Student: The target is a DUF397 domain-containing protein from Nonomuraea.

Target sequence: MNLDDAAWRKATASGDNGQCVEVATNLPGIVAVRDSKDPDGPALVFTDEEWAGFLDGDGPGMNVATDLAGMVSLRKSGNPDGPALTFTDGEWVAFWDGVDKHEFDV

Starting binder: GTYYLKVENLNGIEKLPEYVEKVLEELKKIVLKFFKGKDKEAEKELKELAKKYNIKLEVYPTASGSAIVFIRNPEKKQAFQFRFKLKKQ

Predicted structure:
């Protein structure tokens, strides 16, 4: 998957924090998610249909694990051995605030 | 139209511990109070619920009648999150 042309965006609620969930919605037919702290690391890639379902709580797409230390791990559903992105609770909540403001709709 | 509170399980597991299911049912009433602007009542009830189950509860309202909720139980070494969303029927 070539993501060189991805236009990475973060939620407005993330502010000037360089440590956030970044989302690219500009590539045809897909949505990509990465950790801004690891821009050369893995990206999770979803179809537009998977993304819309995830945002509305109606479909598979993401598997989220929560720990006791205030961290969240995100994987693509159905890929238990695939890459995981890791965020603090605050980074994760800011992402969902952006979702709820429709900042990442396709 | 009427509204209901949808609880979305983001944990990637199908079965939740019984105590978590009970906490979620009580949380629905508390979260709804946050959406209605009854923050002082909701905060008091949240503290009481956390004490009742000896857990940590955090409710983070987001835009448009949604909230991210964390349930953490250090004693059982369990942690969960949920998205509560006000939906129109």
């Amino acid at each position: 998957m070539n993501l060189d042309d991805a236009a990475w965006r973060k939620a407005t609620a993330s502010g000037d924090n360089g440590q956030c969930v970044e989302v690219a919605t500009n590539l045809p037919g897909i949505v990509a998610v990465r950790d801004s702290k690891d821009p050369d690391g893995p990206a999770l890639v979803f179809t537009d249909e998977e993304w819309a379902g995830f945002l509305d709580g109606d479909g598979p797409g993401m598997n989220v694990a929560t720990d006791l230390a205030g961290m969240v791990s995100l994987r693509k559903s159905g890929n238990p051995d695939g890459p995981a992105l890791t965020f603090t609770d605050g980074e994760w909540v800011a992402f969902w605030d952006g979702v709820d403001k429709h900042e990442f709709d396709v | 139209g009427t509204y209901y509170l949808k609880v979305e399980n983001l944990n990637g597991i199908e079965k939740l511990p019984e105590y978590v299911e009970k906490v979620l049912e009580e949380l629905k009433k508390i979260v709804l109070k946050f959406f209605k602007g009854k923050d002082k009542e909701a905060e008091k009830e949240l503290k009481e619920l956390a004490k009742k189950y000896n857990i940590k509860l955090e409710v983070y309202p987001t835009a448009s009648g949604s909230a991210i909720v964390f349930i953490r139980n250090p004693e059982k070494k369990q942690a969960f999150q949920f998205r509560f969303k006000l939906k129109k029927q």

Tutor: All the structures and binding effects we discuss are predicted by computation, not measured.

Student: The first mutant has S66D and I68T, in the binder's third strand. Ser66 hydrogen-bonds to target Asp100, and Ile68 rests against target Val93 and Trp96. What happens?

Tutor: Computed binding goes down sharply, and no reliable bound arrangement emerges. An acid beside target Asp100 probably repels it, while threonine offers less nonpolar surface. Either swap could be responsible.

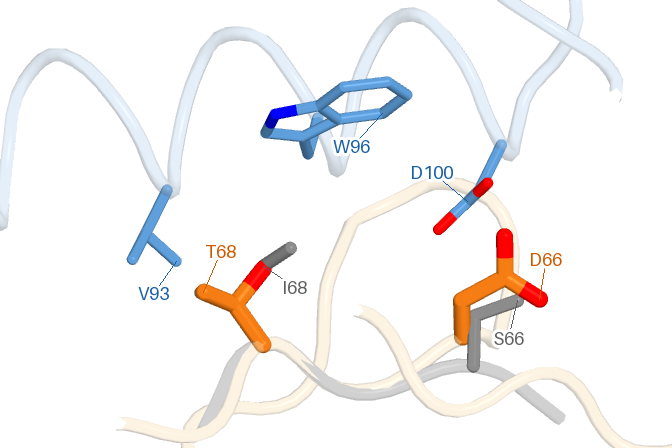
S66D and I68T overlaid on the earlier pose near target Val93, Trp96 and Asp100, with old side chains gray, new ones orange and target residues blue. Only one of the repeated predictions is pictured each time, with dashes for its possible hydrogen bonds; the text goes by what most predictions agree on, which may be fewer bonds.

Student: What about S66K alone, replacing that same partner of target Asp100?

Tutor: Computed binding goes up, and this becomes the working design. Lys66 lies against Asp100 without a salt bridge, and binder Thr62 also settles against it, though some other contacts lapse. Positive charge probably suits this acidic stretch of helix.

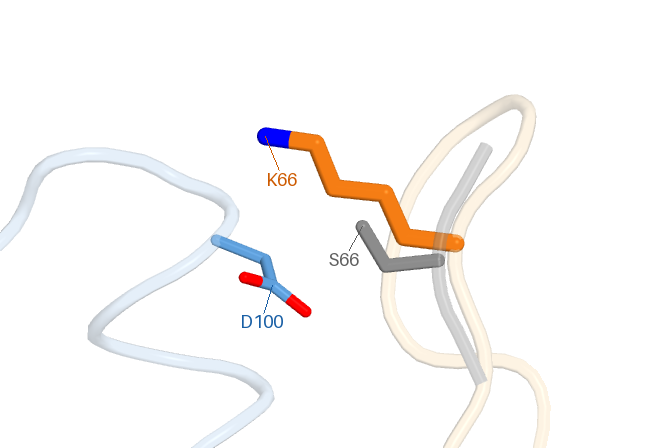
S66K beside target Asp100.

Student: Next is T62D, in the second strand. Thr62 touches target Trp96 and Asp97 and hydrogen-bonds to Asp100.

Tutor: Computed binding falls steeply, leaving no dependable pose. The likely cause is a negative charge placed beside the target's aspartates.

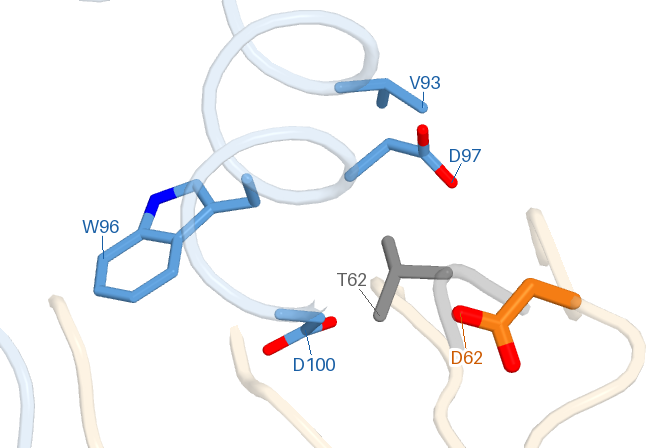
T62D with target Val93, Trp96, Asp97 and Asp100.

Student: And F70N with A79H? Phe70, in the third strand, covers target Thr66, Val72, Asp89 and Val93. Ala79, in the fourth, meets target Thr66 and Asp67.

Tutor: Computed binding goes far down, and the binder cannot be placed with confidence. Asparagine may leave the nonpolar patch uncovered, or histidine may crowd the target's strand.

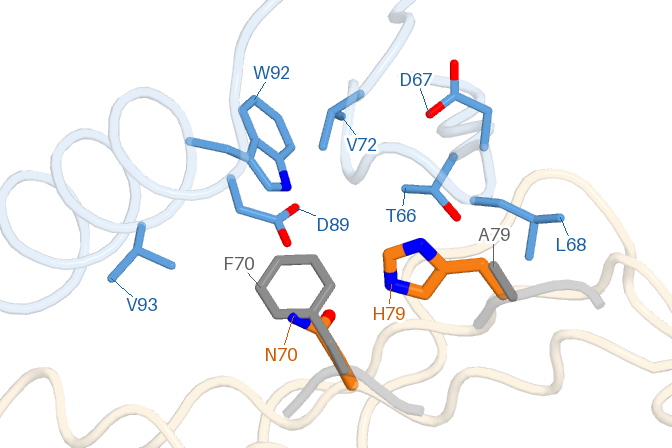
F70N and A79H among target Thr66, Asp67, Val72, Asp89 and Val93.

Student: Take N73D with R83E. Asn73 grazes target Leu68, while Arg83, in the fourth strand, lies on target Trp96 and forms a salt bridge with Asp100.

Tutor: That brings a large drop in computed binding. Glu83 still reaches Trp96 but puts like charge beside Asp100, whereas Asp73 stays peripheral. The charge reversal is the likelier cause.

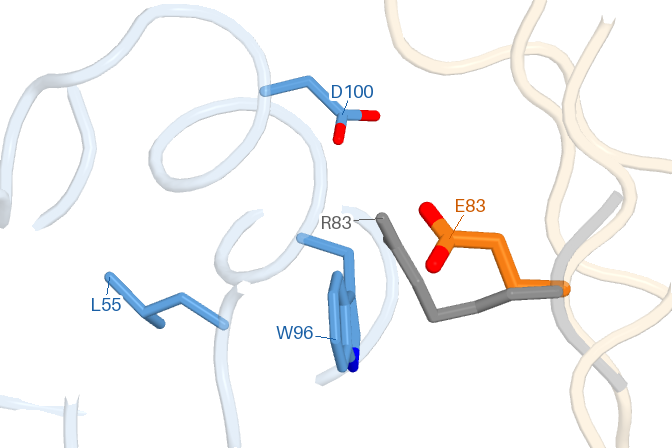
R83E near target Leu55, Trp96 and Asp100.

Student: How about L10E and E58D? Leu10, in a loop, brushes target Val64, and Glu58, in the second strand, sits near the like-charged target Asp89.

Tutor: Computed binding holds about level, so neither swap is kept. Glu10 only skims target Phe54 and Val64, and Asp58 has no lasting contact. Any relief from repulsion seems small, or is offset by the other swap.

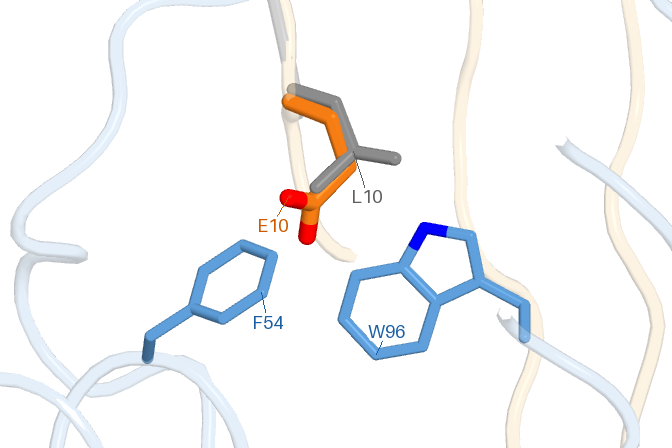
L10E with target Phe54 and Trp96.

Student: K36E changes a lysine in the binder's helix that has no stable target contact.

Tutor: Computed binding is essentially unchanged, and the working design stays. Glu36 finds no partner either, which probably explains why this reversal is tolerated.

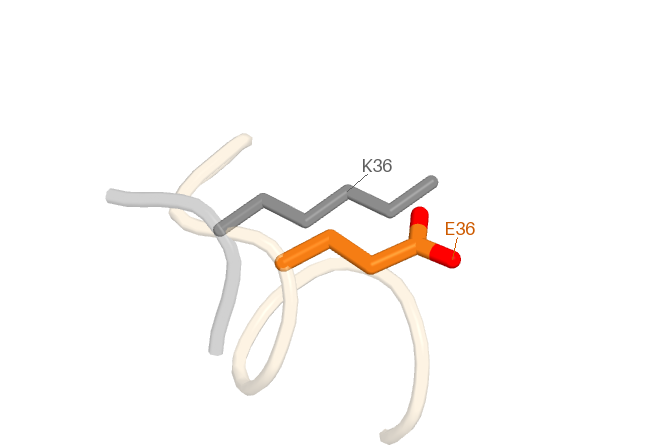
K36E, with no target residue close enough to show.

Student: Now G12D, Y60E and K66Y together. Loop residue Gly12 grazes target Val64, Tyr60 in the second strand rests on target Val93, and Lys66 meets target Asp100.

Tutor: Computed binding goes down heavily, with no trustworthy pose. Losing an aromatic contact and a positive charge while adding acids plausibly suits this acidic surface poorly, but the effects cannot be separated.

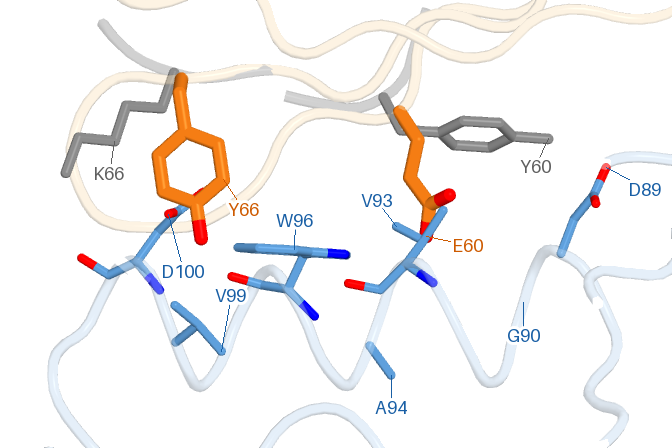
Y60E and K66Y overlaid on the earlier pose near target Asp89, Val93, Trp96 and Asp100.

Student: What of K6E, R72K and K85W? Lys6 brushes target Asp56, and Lys85 hydrogen-bonds to its backbone. Arg72, in the third strand, bonds to the backbone of target Asp67, touches Leu68 and pairs with Asp89.

Tutor: Computed binding goes down, despite some new contacts elsewhere. Lys72 keeps the salt bridge and the Leu68 contact but loses the backbone bond. Trp85 merely leans on Asp56, and Glu6 skims target Gly57. The lost hydrogen bonds may matter, since arginine's branched tip can serve several partners more readily than lysine's.

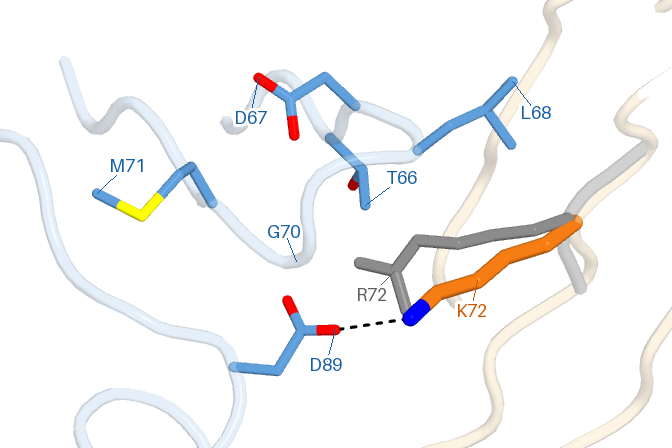
R72K among target Asp67, Leu68 and Asp89.

Student: Then E8N with F80V? Glu8, in the first strand, lightly touches target Asp56 and Gly57, and Phe80, in the fourth, hardly reaches target Thr66.

Tutor: Computed binding rises, and both swaps join the working design. Asn8 hydrogen-bonds to the Asp56 backbone and sits against Gly57, while binder Leu10 regains target Trp96. Val80 remains marginal. Removing an acid near Asp56 may help, though neither swap is tested alone.

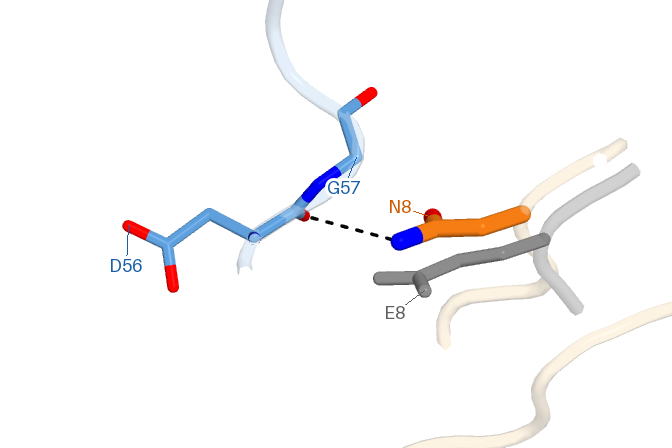
E8N beside target Asp56 and Gly57.

Student: Consider F70W, A79V and K85R. Phe70 now touches target Thr66, Asp89 and Val93, and Ala79 meets target Thr66, Asp67 and Leu68. Lys85 bonds to the target backbone at Leu55 and Asp56.

Tutor: Here computed binding goes down. Trp70 exchanges Thr66 for target Trp92, and Val79 loses Asp67. Arg85 gains a salt bridge to Asp56 but gives up the Leu55 bond. The extra bulk may disturb the fit, as binder Asn8 and Arg72 lose contacts too.

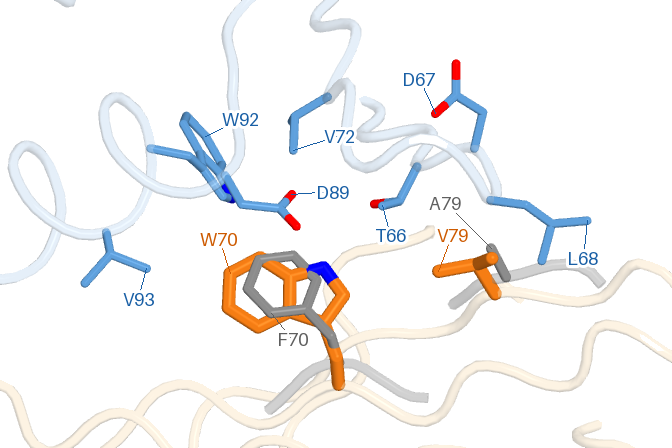
F70W and A79V with target Thr66, Asp67, Leu68, Trp92 and Val93.

Student: What follows from R72Q, V80T and Q81Y? Arg72 pairs with target Asp89, and Val80 grazes target Thr66. Gln81, in the fourth strand, touches target Val64 and hydrogen-bonds to Thr66 and Trp92.

Tutor: A steep fall in computed binding. Gln72 bonds to the target backbone but has no salt bridge, and Tyr81 keeps the Trp92 bond without the one to Thr66. Thr80 stays marginal, so those polar losses are the likelier explanation.

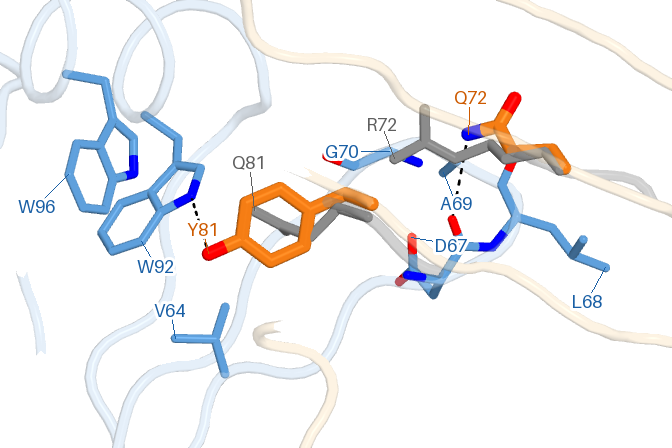
R72Q and Q81Y near target Val64, Asp67, Leu68 and Trp92.

Student: And E58H with T62N? Glu58 lies near target Asp89, and Thr62 still touches target Trp96 and Asp97 while bonding to Asp100.

Tutor: Computed binding scarcely moves, and the mutant is set aside. His58 has no steady partner, while Asn62 keeps the hydrogen bond but loses the packing. Given the earlier aspartate result, position 62 seems to accept a neutral hydrogen-bond donor but not an acid.

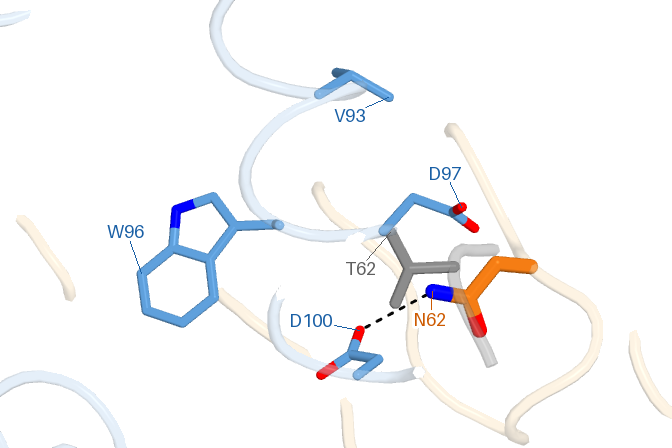
T62N with target Trp96, Asp97 and Asp100.

Student: Q78M, Q81L and R83F all fall in the fourth strand. Gln78 brushes target Leu68, Gln81 bonds to target Thr66 and Trp92, and Arg83 spans target Trp96 and Asp100.

Tutor: Computed binding drops a long way. Leu81 nestles against target Val64, Thr66 and Val72, and Phe83 against target Gly57 and Trp96, with Met78 still at the edge. Nonpolar contact apparently cannot replace the hydrogen bonds and salt bridge.

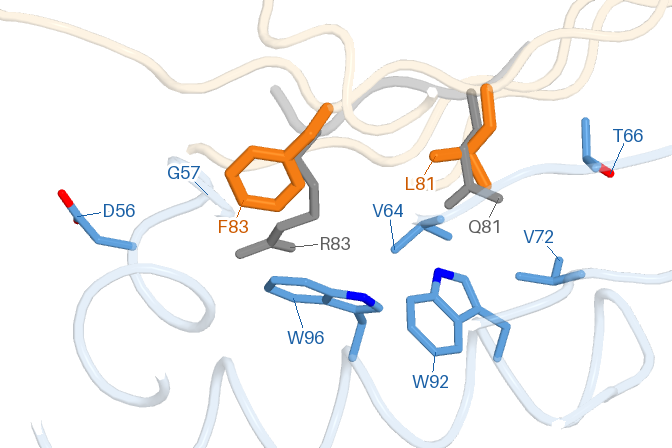
Q81L and R83F among target Gly57, Val64, Thr66, Val72, Trp92 and Trp96.

Student: What about G12F and F70K? Gly12 skims target Asn63 and Val64, and Phe70 covers target Thr66, Asp89 and Val93.

Tutor: Computed binding goes down greatly. Phe12 gains packing and a backbone bond with Val64, and Lys70 forms a salt bridge with Asp89. But Lys70 leaves Thr66 and Val93, and binder Arg72 lets go of target Asp67 and Leu68. A charge pair seems a poor substitute for the ring.

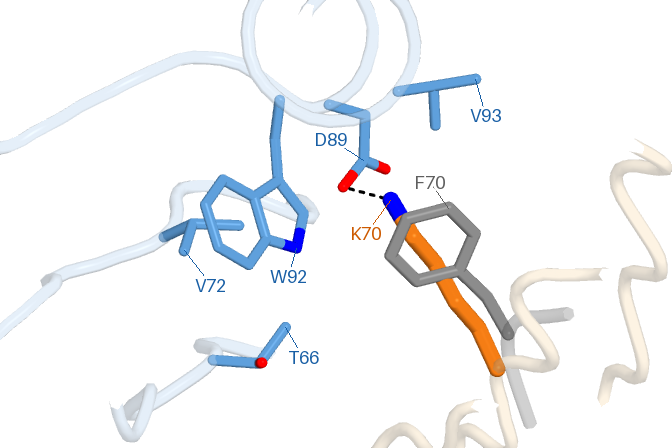
F70K near target Thr66, Val72, Asp89 and Val93.

Student: K15E alters a binder loop residue with no persistent target contact. Does it register?

Tutor: Computed binding stays about the same, and the swap is not carried forward. Glu15 also makes no steady contact, so its charge is probably too remote to matter.

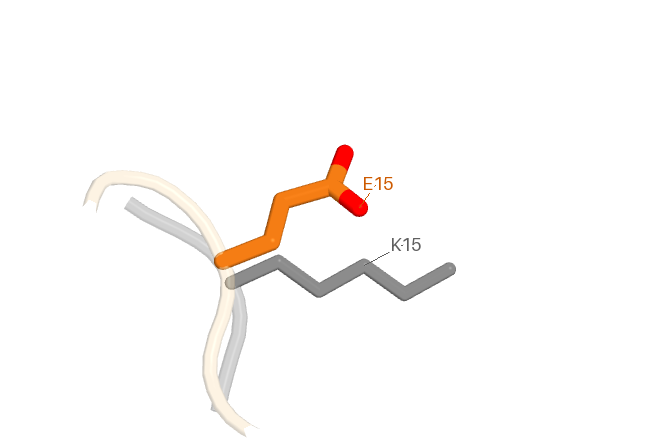
K15E, with no target residue within drawing range.

Student: Suppose F70K comes with R83N, replacing the ring on target Val93 and the arginine on target Trp96 and Asp100.

Tutor: Computed binding is down by a wide margin. Lys70 pairs with target Asp89 and bonds to the Gly70 backbone, but binder Arg72 loses its own bridge to Asp89, perhaps through competition. Asn83 hardly reaches Trp96 and has no charge for Asp100. Both swaps may contribute.

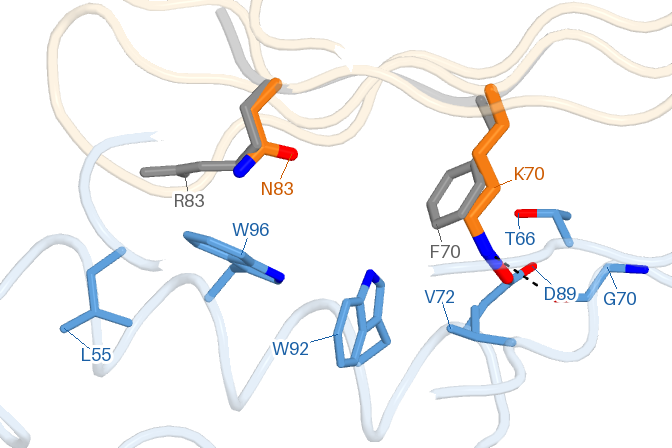
F70K and R83N with target Gly70, Asp89 and Trp96.

Student: How do K6Y, N73M and A79S fare? Lys6, in the first strand, now bonds to the backbone of target Asp56 and pairs with Asp58. Asn73 grazes target Leu68, and Ala79 lies along target Thr66 to Leu68.

Tutor: Computed binding goes down. Tyr6 bonds to the backbone of target Gly57 but forfeits the salt bridge, and Met73 remains peripheral. Ser79 gains a backbone hydrogen bond to Thr66 and loses Leu68, while binder Gln81 loses its bond to Thr66. These losses may outweigh the new bonds.

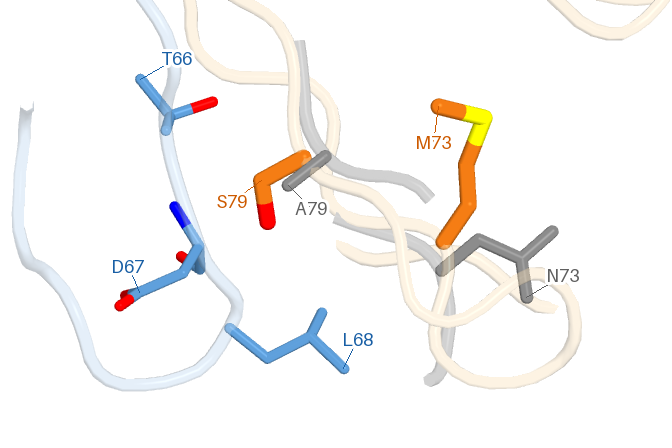
A79S and N73M beside target Thr66, Asp67 and Leu68.

Student: And S64G, Q78V and K87V? Ser64 in a loop and Lys87 in the fourth strand lack steady target contacts, and Gln78 just brushes target Leu68.

Tutor: Computed binding goes up, making this the working design. The new residues touch the target no more than the old ones. Elsewhere, binder Asn11 bonds to the backbone of target Val64, binder Ala63 meets target Lys101, and binder Phe70 regains target Val72, while binder Asn8 loses its bond to target Asp56. The binder may settle differently, but the contacts do not reveal which swap helps.

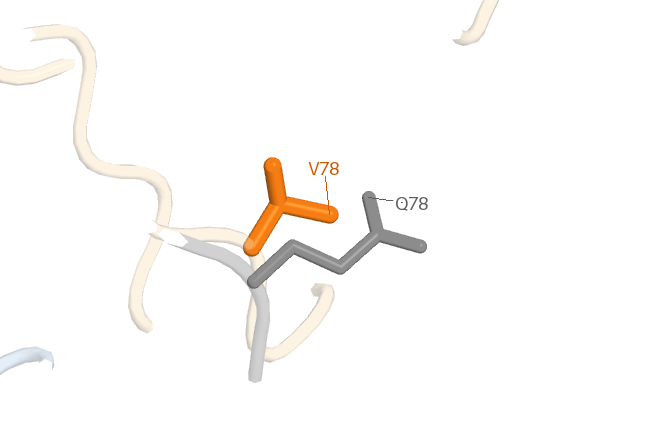
Q78V, with no target residue near enough to appear.

Student: Which design comes out best overall?

Tutor: That one, carrying E8N, S64G, S66K, Q78V, F80V and K87V. Its computed binding is far above the starting binder's, and its interface is predicted with confidence.

Final binder: GTYYLKVNNLNGIEKLPEYVEKVLEELKKIVLKFFKGKDKEAEKELKELAKKYNIKLEVYPTAGGKAIVFIRNPEKKVAVQFRFKLVKQ

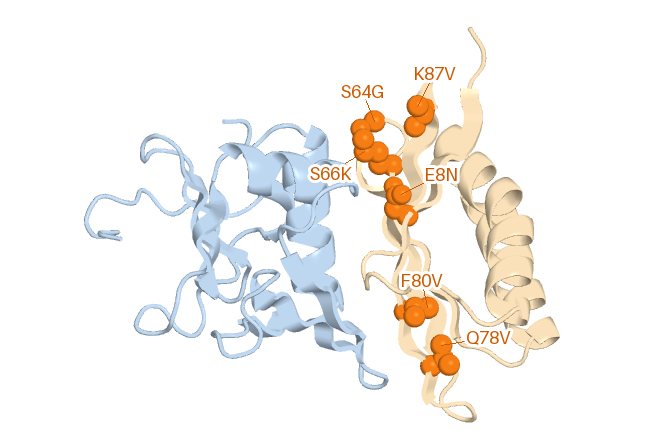
The final complex, with the target pale blue, the binder pale orange and side chains that differ from the start as orange spheres.

Student: So what does this target want from a binder?

Tutor: The predictions favor a nonpolar center, with binder Tyr60, Ile68 and Phe70 over target Val93, and binder Leu10 and Ile68 against target Trp96. Phenylalanine at 70 and a small alanine at 79 fare best, although their alternatives always come with other swaps.

Around that center they favor positive charges and hydrogen-bond donors: binder Lys66, Arg83 and a neutral Thr62 at target Asp100, binder Arg72 at target Asp89, and binder Lys85 at target Asp56. Binder Gln81 supplies an amide for target Thr66 and Trp92.

They argue against acids facing target Asp100, lysine in place of the binder's Phe70, and trading the polar links at 81 and 83 for nonpolar bulk. Charge reversals away from the interface, at binder positions 15 and 36, make little predicted difference.